# Mutating a nanobody against Soj

The starting design is a nanobody modelled with all three of its binding loops, the CDRs, against the bacterial sporulation initiation inhibitor protein Soj.

Starting nanobody: EVQLVESGGGLVQPGGSLRLSCAASGFTFRYHHMSWVRQAPGKGLEWIGRIGGYGYTKYNPSLKSLVTISRDNSKNTLYLQMNSLRAEDTATYYCAKRDRDSTSTDPLAQLAYWGQGTTVTVSS

Soj target: MKKIIAVSNQKGGVGKTTTSINLAAGLADKGYQVLLIDLDAQGNATSGLGVYQFSYDMYDVIRGRKSLREIIQPTYREGLSVAPASVQLAGADIEIAEAKHREYFLQKALQEEKEMWDYIIIDCPPSLGLMTLNAFCAADSVLIPVQCEYYALEGLSQLLNTMRLVQKHFHPQLKIEGVLLTMQDARTNLGMEVGEEVRKYFKDKVYQTVIPRNVRLSEAPSHGKAIMDYDARSKGAQAYLQFVEEVDQ

The two are predicted to dock like this:
Amino acid sequence: MKKIIAVSNQKGGVGKTTTSINLAAGLADKGYQVLLIDLDAQGNATSGLGVYQFSYDMYDVIRGRKSLREIIQPTYREGLSVAPASVQLAGADIEIAEAKHREYFLQKALQEEKEMWDYIIIDCPPSLGLMTLNAFCAADSVLIPVQCEYYALEGLSQLLNTMRLVQKHFHPQLKIEGVLLTMQDARTNLGMEVGEEVRKYFKDKVYQTVIPRNVRLSEAPSHGKAIMDYDARSKGAQAYLQFVEEVDQ
Amino acid sequence: EVQLVESGGGLVQPGGSLRLSCAASGFTFRYHHMSWVRQAPGKGLEWIGRIGGYGYTKYNPSLKSLVTISRDNSKNTLYLQMNSLRAEDTATYYCAKRDRDSTSTDPLAQLAYWGQGTTVTVSS
């Protein structure tokens, strides 16, 4: 077991799910056994890896009805498996809202399972609610995709405050894995300036690799494939390969 | 149904170079890791290395400077380039594929599908 990494940002559309899928696929291609846990009720990481039919999912795991082993599905790619999610997972938030130790359901589910994997990647929902709290309590670190746009830094204070509260009250050893700049449009001064501001704030936590805005990245999930399996020659594919090398040092 | 067929072996002089090929069929080649393994006469199996579908490689540290593994996904073909060959590199060279469900951390124990091998002899 090397790491459990939660991929999170409270803002939607920043490349969170794309990053989760392509990091997991790249790590699997390096020879690791990789589990991608989909913790978003929209199920985009699940369907983005071509997993469309399953009897049980993360809803059943969070509620304590099934073990992770019972629900894990293989993907088309050797070394890559997914713990799927569906819209049912939205009901889990409500059902566990008043439970004792509600922040630790995922951590408990992972206790025996994590020895089976080299990496576990958790695709968090685009919120700072109970599923994200569960992810942060279970993970070693949080990887933060940040879209290069005018308001990129505004929402990050809420995420960082949530991480501080988790560190203080639930999981003192939670760390920042790193910050990944996404969807940069090199044709505009704004995209470059936002990137520079993020680097000034996070310094050495920001990856050298920047993920460009690339239509092939947005198309790949509808084909159920990671970007390297959909269009290996695209700028998006090349960027994610470089990013995977930075993560696995 | 998995079939792996090595070729390109033969007699080569010390200091020479040789490129081995492995033709693969019966599975979607680009989604799977591929490995090279060798066995010198009277010796055990020695793992050479592996390559993923995206091109990530890992090598046996003792052989890393001597070999290069590559693949061409459009031709379903795995390659082993060997340079500066020595008499101790005389062996049968095997192309192999992992069992996707293996839980072993031993790179040899993971391998479930093997070719027939191709023999390389390094001799003057």
């Amino acid at each position: 077991m090397k790491k459990i990494i939660a991929v999170s940002n409270q803002k939607g559309g920043v490349g969170k799910t794309t990053t989760s899928i392509n990091l997991a696929a790249g790590l699997a291609d390096k020879g690791y056994q990789v589990l991608l846990i989909d913790l978003d009720a929209q199920g985009n990481a699940t369907s983005g890896l071509g997993v469309y039919q399953f009897s049980y999912d993360m809803y059943d795991v969070i509620r304590g009805r099934k073990s992770l082993r019972e629900i894990i599905q293989p993907t088309y790619r050797e070394g890559l498996s997914v713990a799927p999610a569906s819209v049912q997972l939205a009901g889990a938030d409500i059902e566990i809202a008043e439970a004792k130790h509600r922040e630790y359901f995922l951590q408990k589910a992972l206790q025996e399972e994590k020895e089976m994997w080299d990496y576990i990647i958790i695709d968090c929902p685009p919120s700072l609610g109970l599923m994200t709290l569960n992810a942060f309590c279970a993970a070693d670190s949080v990887l933060i995709p940040v879209q290069c746009e005018y308001y990129a830094l505004e929402g990050l204070s809420q995420l960082l405050n949530t991480m501080r509260l988790v560190q203080k009250h639930f999981h003192p050893q939670l760390k920042i894995e790193g910050v990944l700049l996404t969807m940069q449009d090199a044709r505009t001064n704004l995209g470059m300036e936002v990137g520079e501001e993020v680097r000034k704030y996070f310094k050495d936590k920001v990856y050298q690799t920047v993920i460009p805005r690339n239509v092939r990245l947005s198309e790949a999930p509808s084909h159920g494939k990671a970007i390297m399996d959909y269009d290996a020659r695209s700028k998006g594919a090349q960027a994610y390969l470089q990013f995977v090398e930075e993560v696995d040092q | 149904e998995v079939q792996l067929v090595e070729s390109g072996g033969g007699l080569v002089q010390p200091g020479g170079s040789l490129r081995l090929s492995c033709a693969a069929s019966g599975f979607t080649f680009r989604y799977h890791h591929m490995s090279w393994v060798r066995q010198a006469p009277g010796k055990g199996l020695e793992w050479i290395g592996r390559i993923g579908g995206y091109g990530y490689t890992k090598y046996n540290p003792s052989l890393k400077s001597l070999v290069t593994i590559s693949r061409d996904n459009s031709k379903n073909t795995l390659y082993l380039q060997m340079n500066s060959l020595r008499a101790e590199d005389t062996a049968t060279y095997y192309c192999a594929k992992r069992d996707r469900d293996s839980t072993s951390t031993d790179p040899l124990a993971q391998l479930a599908y093997w070719g027939q091998g191709t023999t390389v002899t390094v001799s003057s």

Every structure and every effect on binding described here comes from computation, and none from experiment. Residues are numbered sequentially along each chain, without an antibody numbering scheme.

In CDR2, Tyr54 lies among Soj's Ala25, Asp29, Met228 and Leu241, while Tyr56 covers the adjoining helical surface. In CDR1, Tyr31, His32 and His33 hydrogen-bond to Soj's Glu78, which sits in a loop. From CDR3, Arg98 forms a salt bridge with that glutamate, and Arg100 bonds to the loop's backbone. This design is our first running best, and each round mutates the running best of the moment.

1. What happens if we change glycine 53 to proline and arginine 98 to glutamate? Prediction: the modelled interaction gets much weaker, so we keep the starting design. No reliable pose emerges, leaving us to reason from the old contacts. Proline may disturb Gly53's backbone hydrogen bond to Soj's Asp29, and Glu98 would face Soj's Glu78 with a like charge.

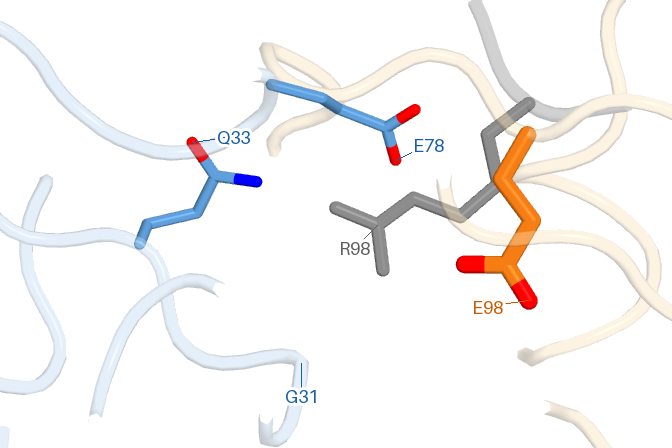
Arginine 98 to glutamate, overlaid on the earlier pose near Soj's Glu78, with the old side chain gray, the new one orange and target residues blue. These views use one predicted model apiece and draw its polar contacts as dashes; a bond that most other predictions lack is treated as absent in the text.

2. What about tyrosine 54 to isoleucine with arginine 100 to lysine? Prediction: a large loss, and both are discarded. Ile54 still touches Soj's Met228 and Leu241 but lacks tyrosine's hydrogen bonds to Soj's Arg77 and Asp229. Lys100 keeps the positive charge yet finds no lasting partner, which suggests that arginine's forked, hydrogen-bonding tip matters here.

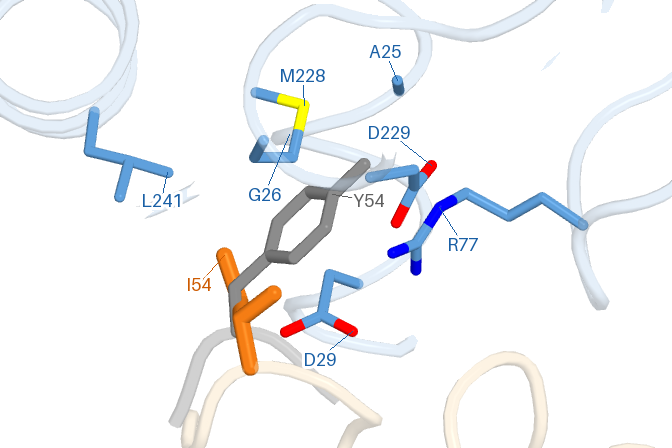
Tyrosine 54 to isoleucine, among Soj's Asp29, Arg77, Met228, Asp229 and Leu241.

3. How does the design fare with histidine 32 to asparagine and tyrosine 56 to phenylalanine? Prediction: the modelled interaction gets stronger, and this becomes the running best. Phe56 gives up a hydrogen bond to the backbone of Soj's Leu241 but extends its packing to Val244, so a nonpolar ring may suit this patch. Asn32 only grazes Soj's Glu78, where histidine made a hydrogen bond. Either mutation could account for the gain.

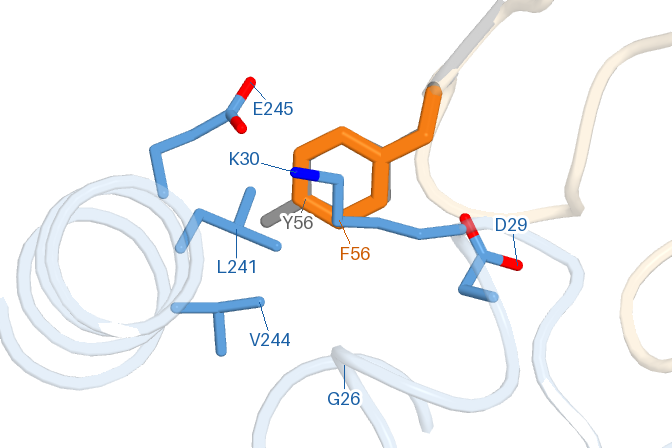
Tyrosine 56 to phenylalanine, beside Soj's Lys30, Leu241, Val244 and Glu245.

4. What follows from tyrosine 31 to tryptophan and tyrosine 54 to methionine? Prediction: modelled binding weakens sharply, and we drop the pair. The variant cannot be placed with confidence. Tyr31 hydrogen-bonds to Soj's Lys225, and Tyr54 to Soj's Arg77 and Asp229, so removing both hydroxyls while reshaping the side chains plausibly spoils the fit.

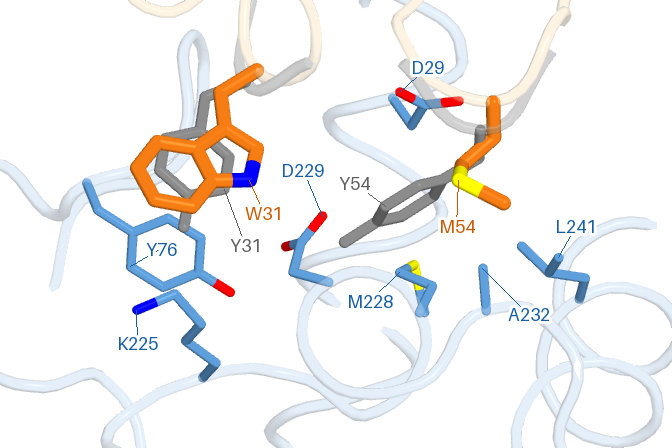
Tyrosine 31 to tryptophan and tyrosine 54 to methionine, with Soj's Tyr76, Lys225, Met228 and Asp229.

5. And phenylalanine 56 to isoleucine, together with arginine 100 to tyrosine? Prediction: a large loss, leaving the running best unchanged. There is no trustworthy pose to inspect. Branched isoleucine may cover Soj's helices less well than a flat ring, and tyrosine is unlikely to reproduce Arg100's bonds to the backbone of Soj's Thr75 and Arg77.

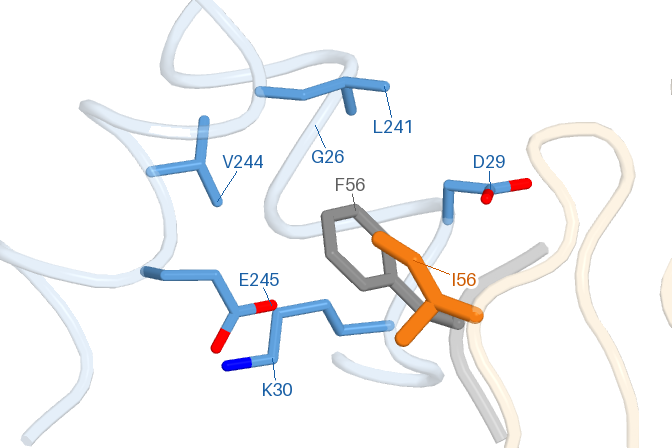
Phenylalanine 56 to isoleucine, near Soj's Gly26, Lys30, Leu241 and Val244.

6. Where do asparagine 32 to phenylalanine and phenylalanine 56 to tyrosine take us? Prediction: the modelled interaction gets weaker, so neither stays. Phe32 rests against Soj's Glu78. Tyr56 recovers its bond to the backbone of Soj's Leu241 but loses packing against Gly26 and Val244. This fits a preference for phenylalanine at 56, although position 32 has again changed alongside it.

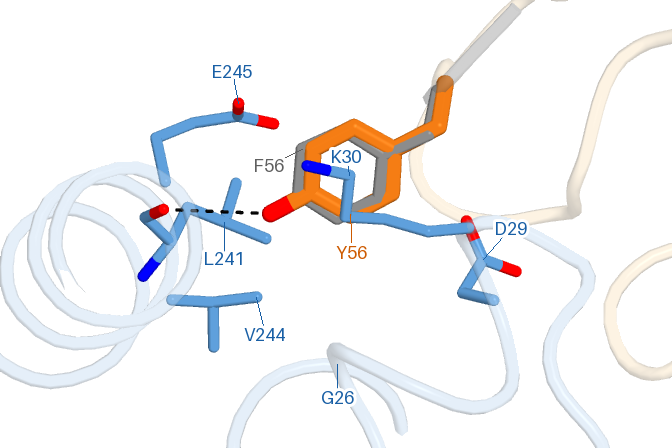
Phenylalanine 56 to tyrosine, with Soj's Gly26, Leu241 and Val244.

7. What would you expect from asparagine 32 to glutamate and arginine 100 to tyrosine? Prediction: much weaker computed binding, and the pair is set aside. The nanobody adopts a different pose, with Tyr100 meeting Soj's Lys2, Lys30 and Tyr32, and Glu32 holding nothing steadily. Losing arginine's backbone bonds, and bringing an acid near Soj's Glu78, may both disfavor the original placement.

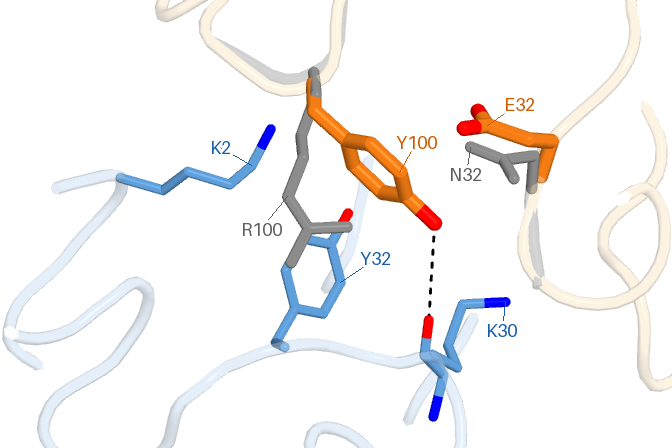
Arginine 100 to tyrosine and asparagine 32 to glutamate, with the old binder overlaid on the new pose near Soj's Lys2, Lys30 and Tyr32.

8. What if we take tyrosine 54 to alanine and arginine 100 to glutamate? Prediction: a heavy loss, so the running best stands. Ala54 reaches only Soj's Asp29 and Met228, and Glu100 cannot donate the hydrogen bonds that arginine offered. The pose shifts, and the nanobody's Arg30 and His33 lose contacts too, so the disturbance spreads beyond the mutated sites.

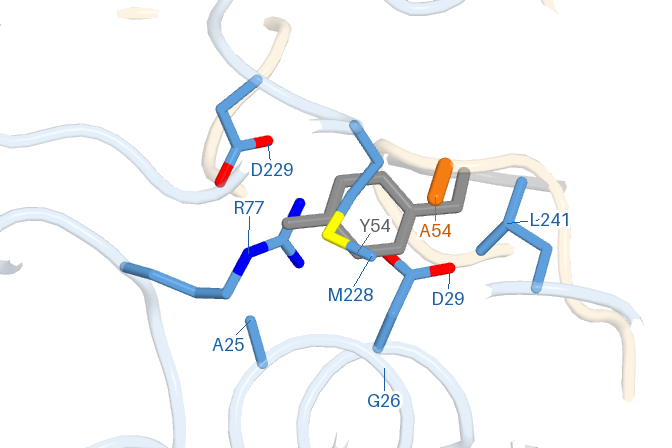
Tyrosine 54 to alanine, among Soj's Ala25, Asp29, Arg77, Met228 and Leu241.

9. How about arginine 50 to histidine and threonine 105 to arginine? Prediction: a gain, and both enter the running best. His50 preserves a hydrogen bond to the backbone of Soj's Lys30. Where threonine had no stable partner, Arg105 forms a salt bridge with Soj's Asp118 and bonds to the backbone of Glu115 and Trp117. The nanobody's Thr103 also settles against Soj's Met116. This added acidic patch is the likeliest explanation, though the mutations are not separated.

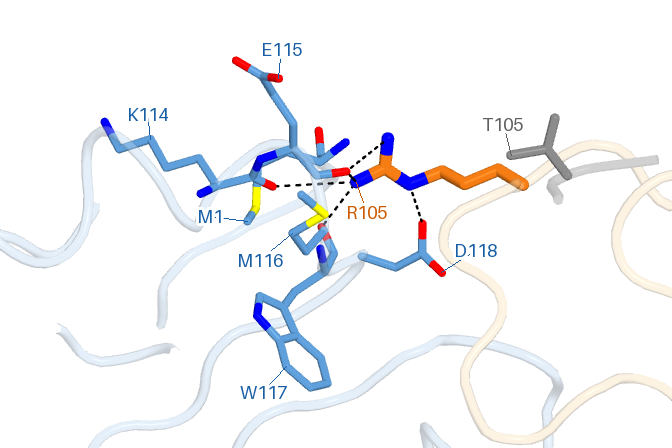
Threonine 105 to arginine, beside Soj's Glu115, Met116, Trp117 and Asp118.

10. What comes of arginine 105 to threonine with glutamine 110 to asparagine? Prediction: the modelled interaction gets far weaker, and we keep neither. Thr105 merely brushes Soj's Asp118, with the salt bridge and backbone bonds gone. Position 110 has no persistent contact before or after, which points toward Arg105 as the important residue, although an effect of Asn110 on loop shape remains possible.

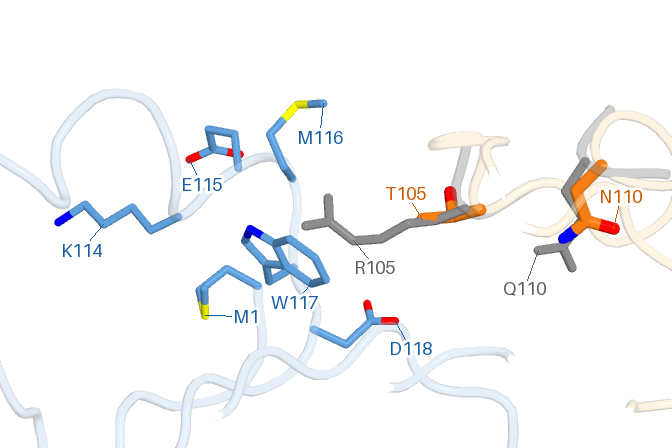
Arginine 105 to threonine and glutamine 110 to asparagine, with Soj's Glu115, Trp117 and Asp118.

11. How does the interface respond to glycine 52 to lysine and glycine 53 to arginine? Prediction: a large loss, so the glycines stay. No convincing pose is found. Both glycines lie by Soj's Asp29, with Gly53 bonding to it through the backbone. Positive charges might seem to suit an aspartate, but there is probably too little room for long side chains.

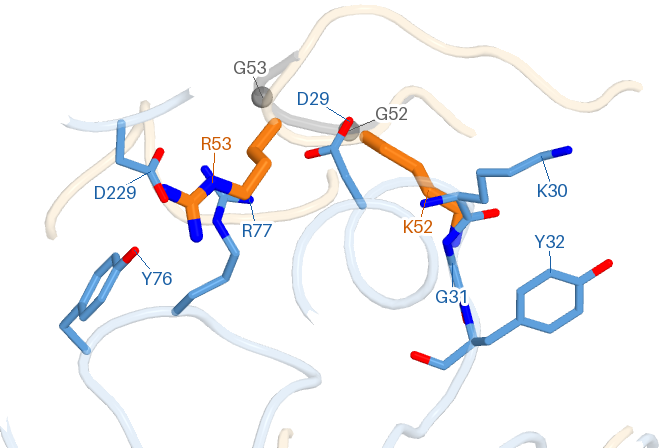
Glycine 52 to lysine and glycine 53 to arginine, overlaid on the earlier pose near Soj's Asp29, Lys30 and Arg77.

12. What do phenylalanine 56 to serine and threonine 103 to tyrosine do? Prediction: they weaken modelled binding and are not carried forward. Ser56 touches only Soj's Lys30, abandoning the nonpolar surface of Leu241 and Val244. Tyr103 stays against Soj's Met116 and adds a hydrogen bond and packing with Arg69, apparently too little to repay the missing ring.

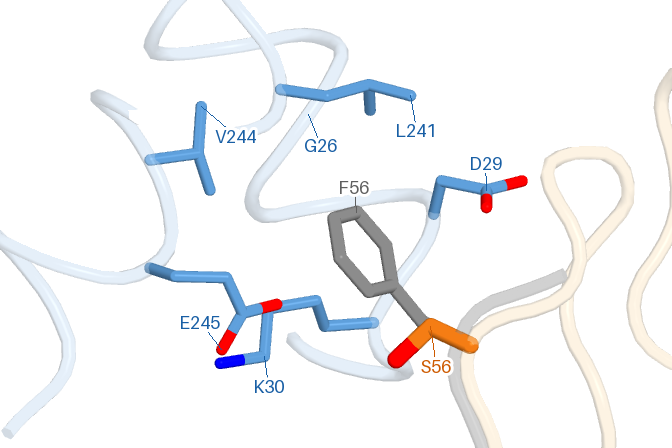
Phenylalanine 56 to serine, near Soj's Lys30, Leu241 and Val244.

13. Suppose we change histidine 50 to arginine and glycine 52 to asparagine: what then? Prediction: computed binding falls steeply, and the running best holds. The variant has no dependable pose. Arg50 was accommodated in earlier designs, bonding to the backbone of Soj's Lys30, so suspicion falls mainly on Asn52 crowding Soj's Asp29 or distorting CDR2.

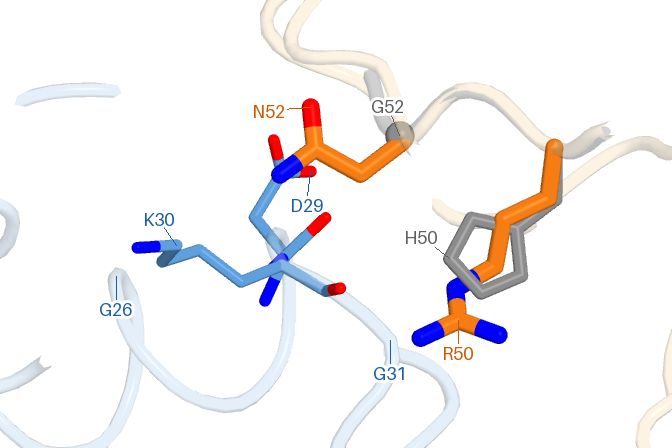
Histidine 50 to arginine and glycine 52 to asparagine, overlaid on the earlier pose by Soj's Asp29, Lys30 and Gly31.

14. What of glycine 52 to serine with arginine 98 to phenylalanine? Prediction: a large loss, and both are dropped. The placement becomes uncertain. Phenylalanine can supply neither Arg98's salt bridge to Soj's Glu78 nor its bond to the backbone of Gly31. Even serine may be too big at 52, but this pair cannot tell us.

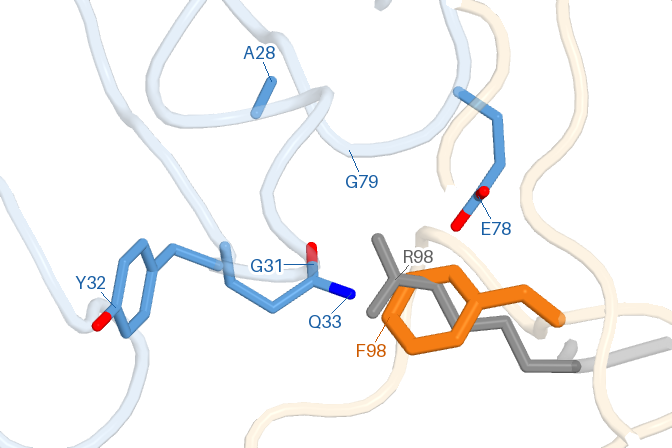
Arginine 98 to phenylalanine, overlaid on the earlier pose beside Soj's Gly31, Gln33 and Glu78.

15. Which way do glycine 53 to aspartate and tyrosine 54 to histidine move us? Prediction: toward a much weaker modelled interaction, so we stay with the running best. Without a credible pose, we can only infer why. Asp53 would put negative charge beside Soj's Asp29, and the smaller histidine may fail to span tyrosine's site from Leu241 to Arg77 on Soj.

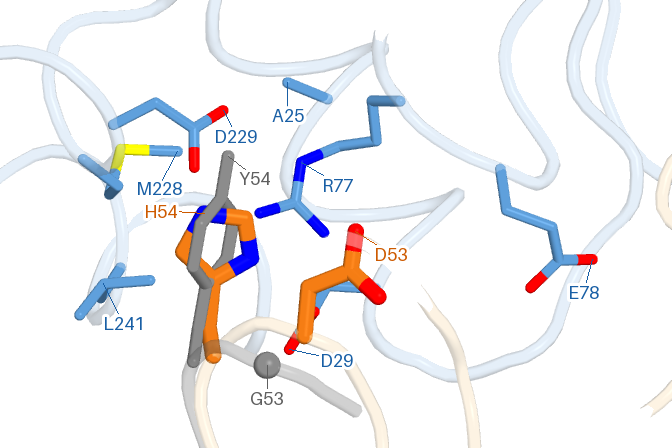
Glycine 53 to aspartate and tyrosine 54 to histidine, overlaid on the earlier pose among Soj's Asp29, Arg77, Asp229 and Leu241.

16. What is the effect of glycine 53 to arginine and arginine 105 to histidine? Prediction: a steep loss, and neither is retained. No well-defined complex results. Arg53 probably crowds the close backbone approach to Soj's Asp29, while histidine, shorter and mostly uncharged, is a poor candidate for Arg105's salt bridge to Soj's Asp118.

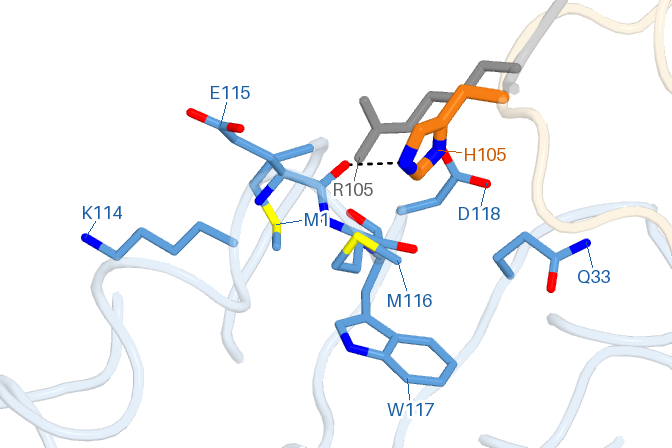
Arginine 105 to histidine, with Soj's Glu115, Trp117 and Asp118.

17. What happens with histidine 33 to isoleucine and aspartate 101 to tyrosine? Prediction: the modelled interaction gets stronger, and both join the running best. Ile33 gives up histidine's side-chain hydrogen bonds but keeps the backbone bond to Soj's Glu78 and nestles against Asp29, Gly31 and Glu78. Tyr101 just skims Soj's Pro74, where aspartate had no steady contact. Better packing or the removal of a negative charge may help, but the contacts do not clearly explain the gain.

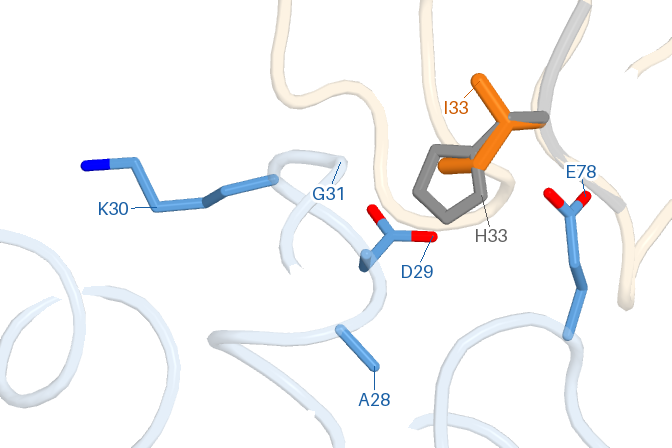
Histidine 33 to isoleucine, among Soj's Ala28, Asp29, Gly31 and Glu78.

The design from round 17 is the best overall, with a confidently modelled interface and a large predicted gain over the start. It carries Asn32, Ile33, His50, Phe56, Tyr101 and Arg105.

Final nanobody: EVQLVESGGGLVQPGGSLRLSCAASGFTFRYNIMSWVRQAPGKGLEWIGHIGGYGFTKYNPSLKSLVTISRDNSKNTLYLQMNSLRAEDTATYYCAKRDRYSTSRDPLAQLAYWGQGTTVTVSS

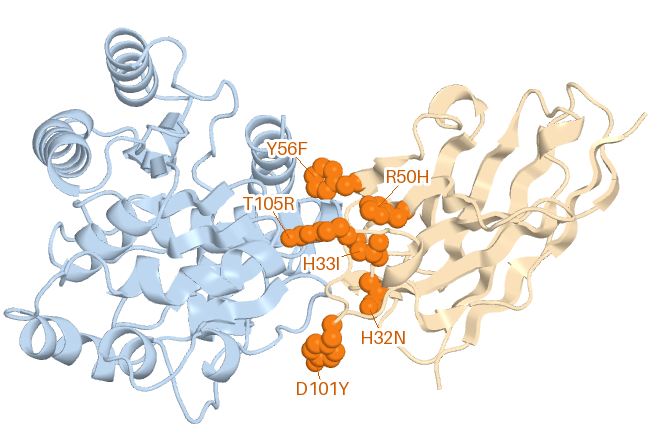
The final complex, with Soj pale blue, the nanobody pale orange and the side chains that differ from the start as orange spheres.

So what does Soj want from a binder? Because the mutations come in pairs, each preference is an inference. In the nanobody's CDR2, the predictions favor glycines at 52 and 53, close to Soj's Asp29, followed by aromatic rings on Soj's helices. Tyrosine suits 54, where it both packs and hydrogen-bonds, and phenylalanine suits 56, where it reaches Soj's Val244.

In CDR3, they favor arginines: at 98 for Soj's Glu78, at 100 for the backbone around Soj's Thr75 and Arg77, and at 105 for Soj's Asp118. In CDR1, the favored design holds Soj's Glu78 through the backbones of Tyr31 and Ile33, and does without the side-chain hydrogen bonds of His32 and His33. The predictions disfavor adding side chains at 52 or 53, shrinking or removing the rings at 54 and 56, replacing those CDR3 arginines, and placing acids beside Soj's Asp29 or Glu78.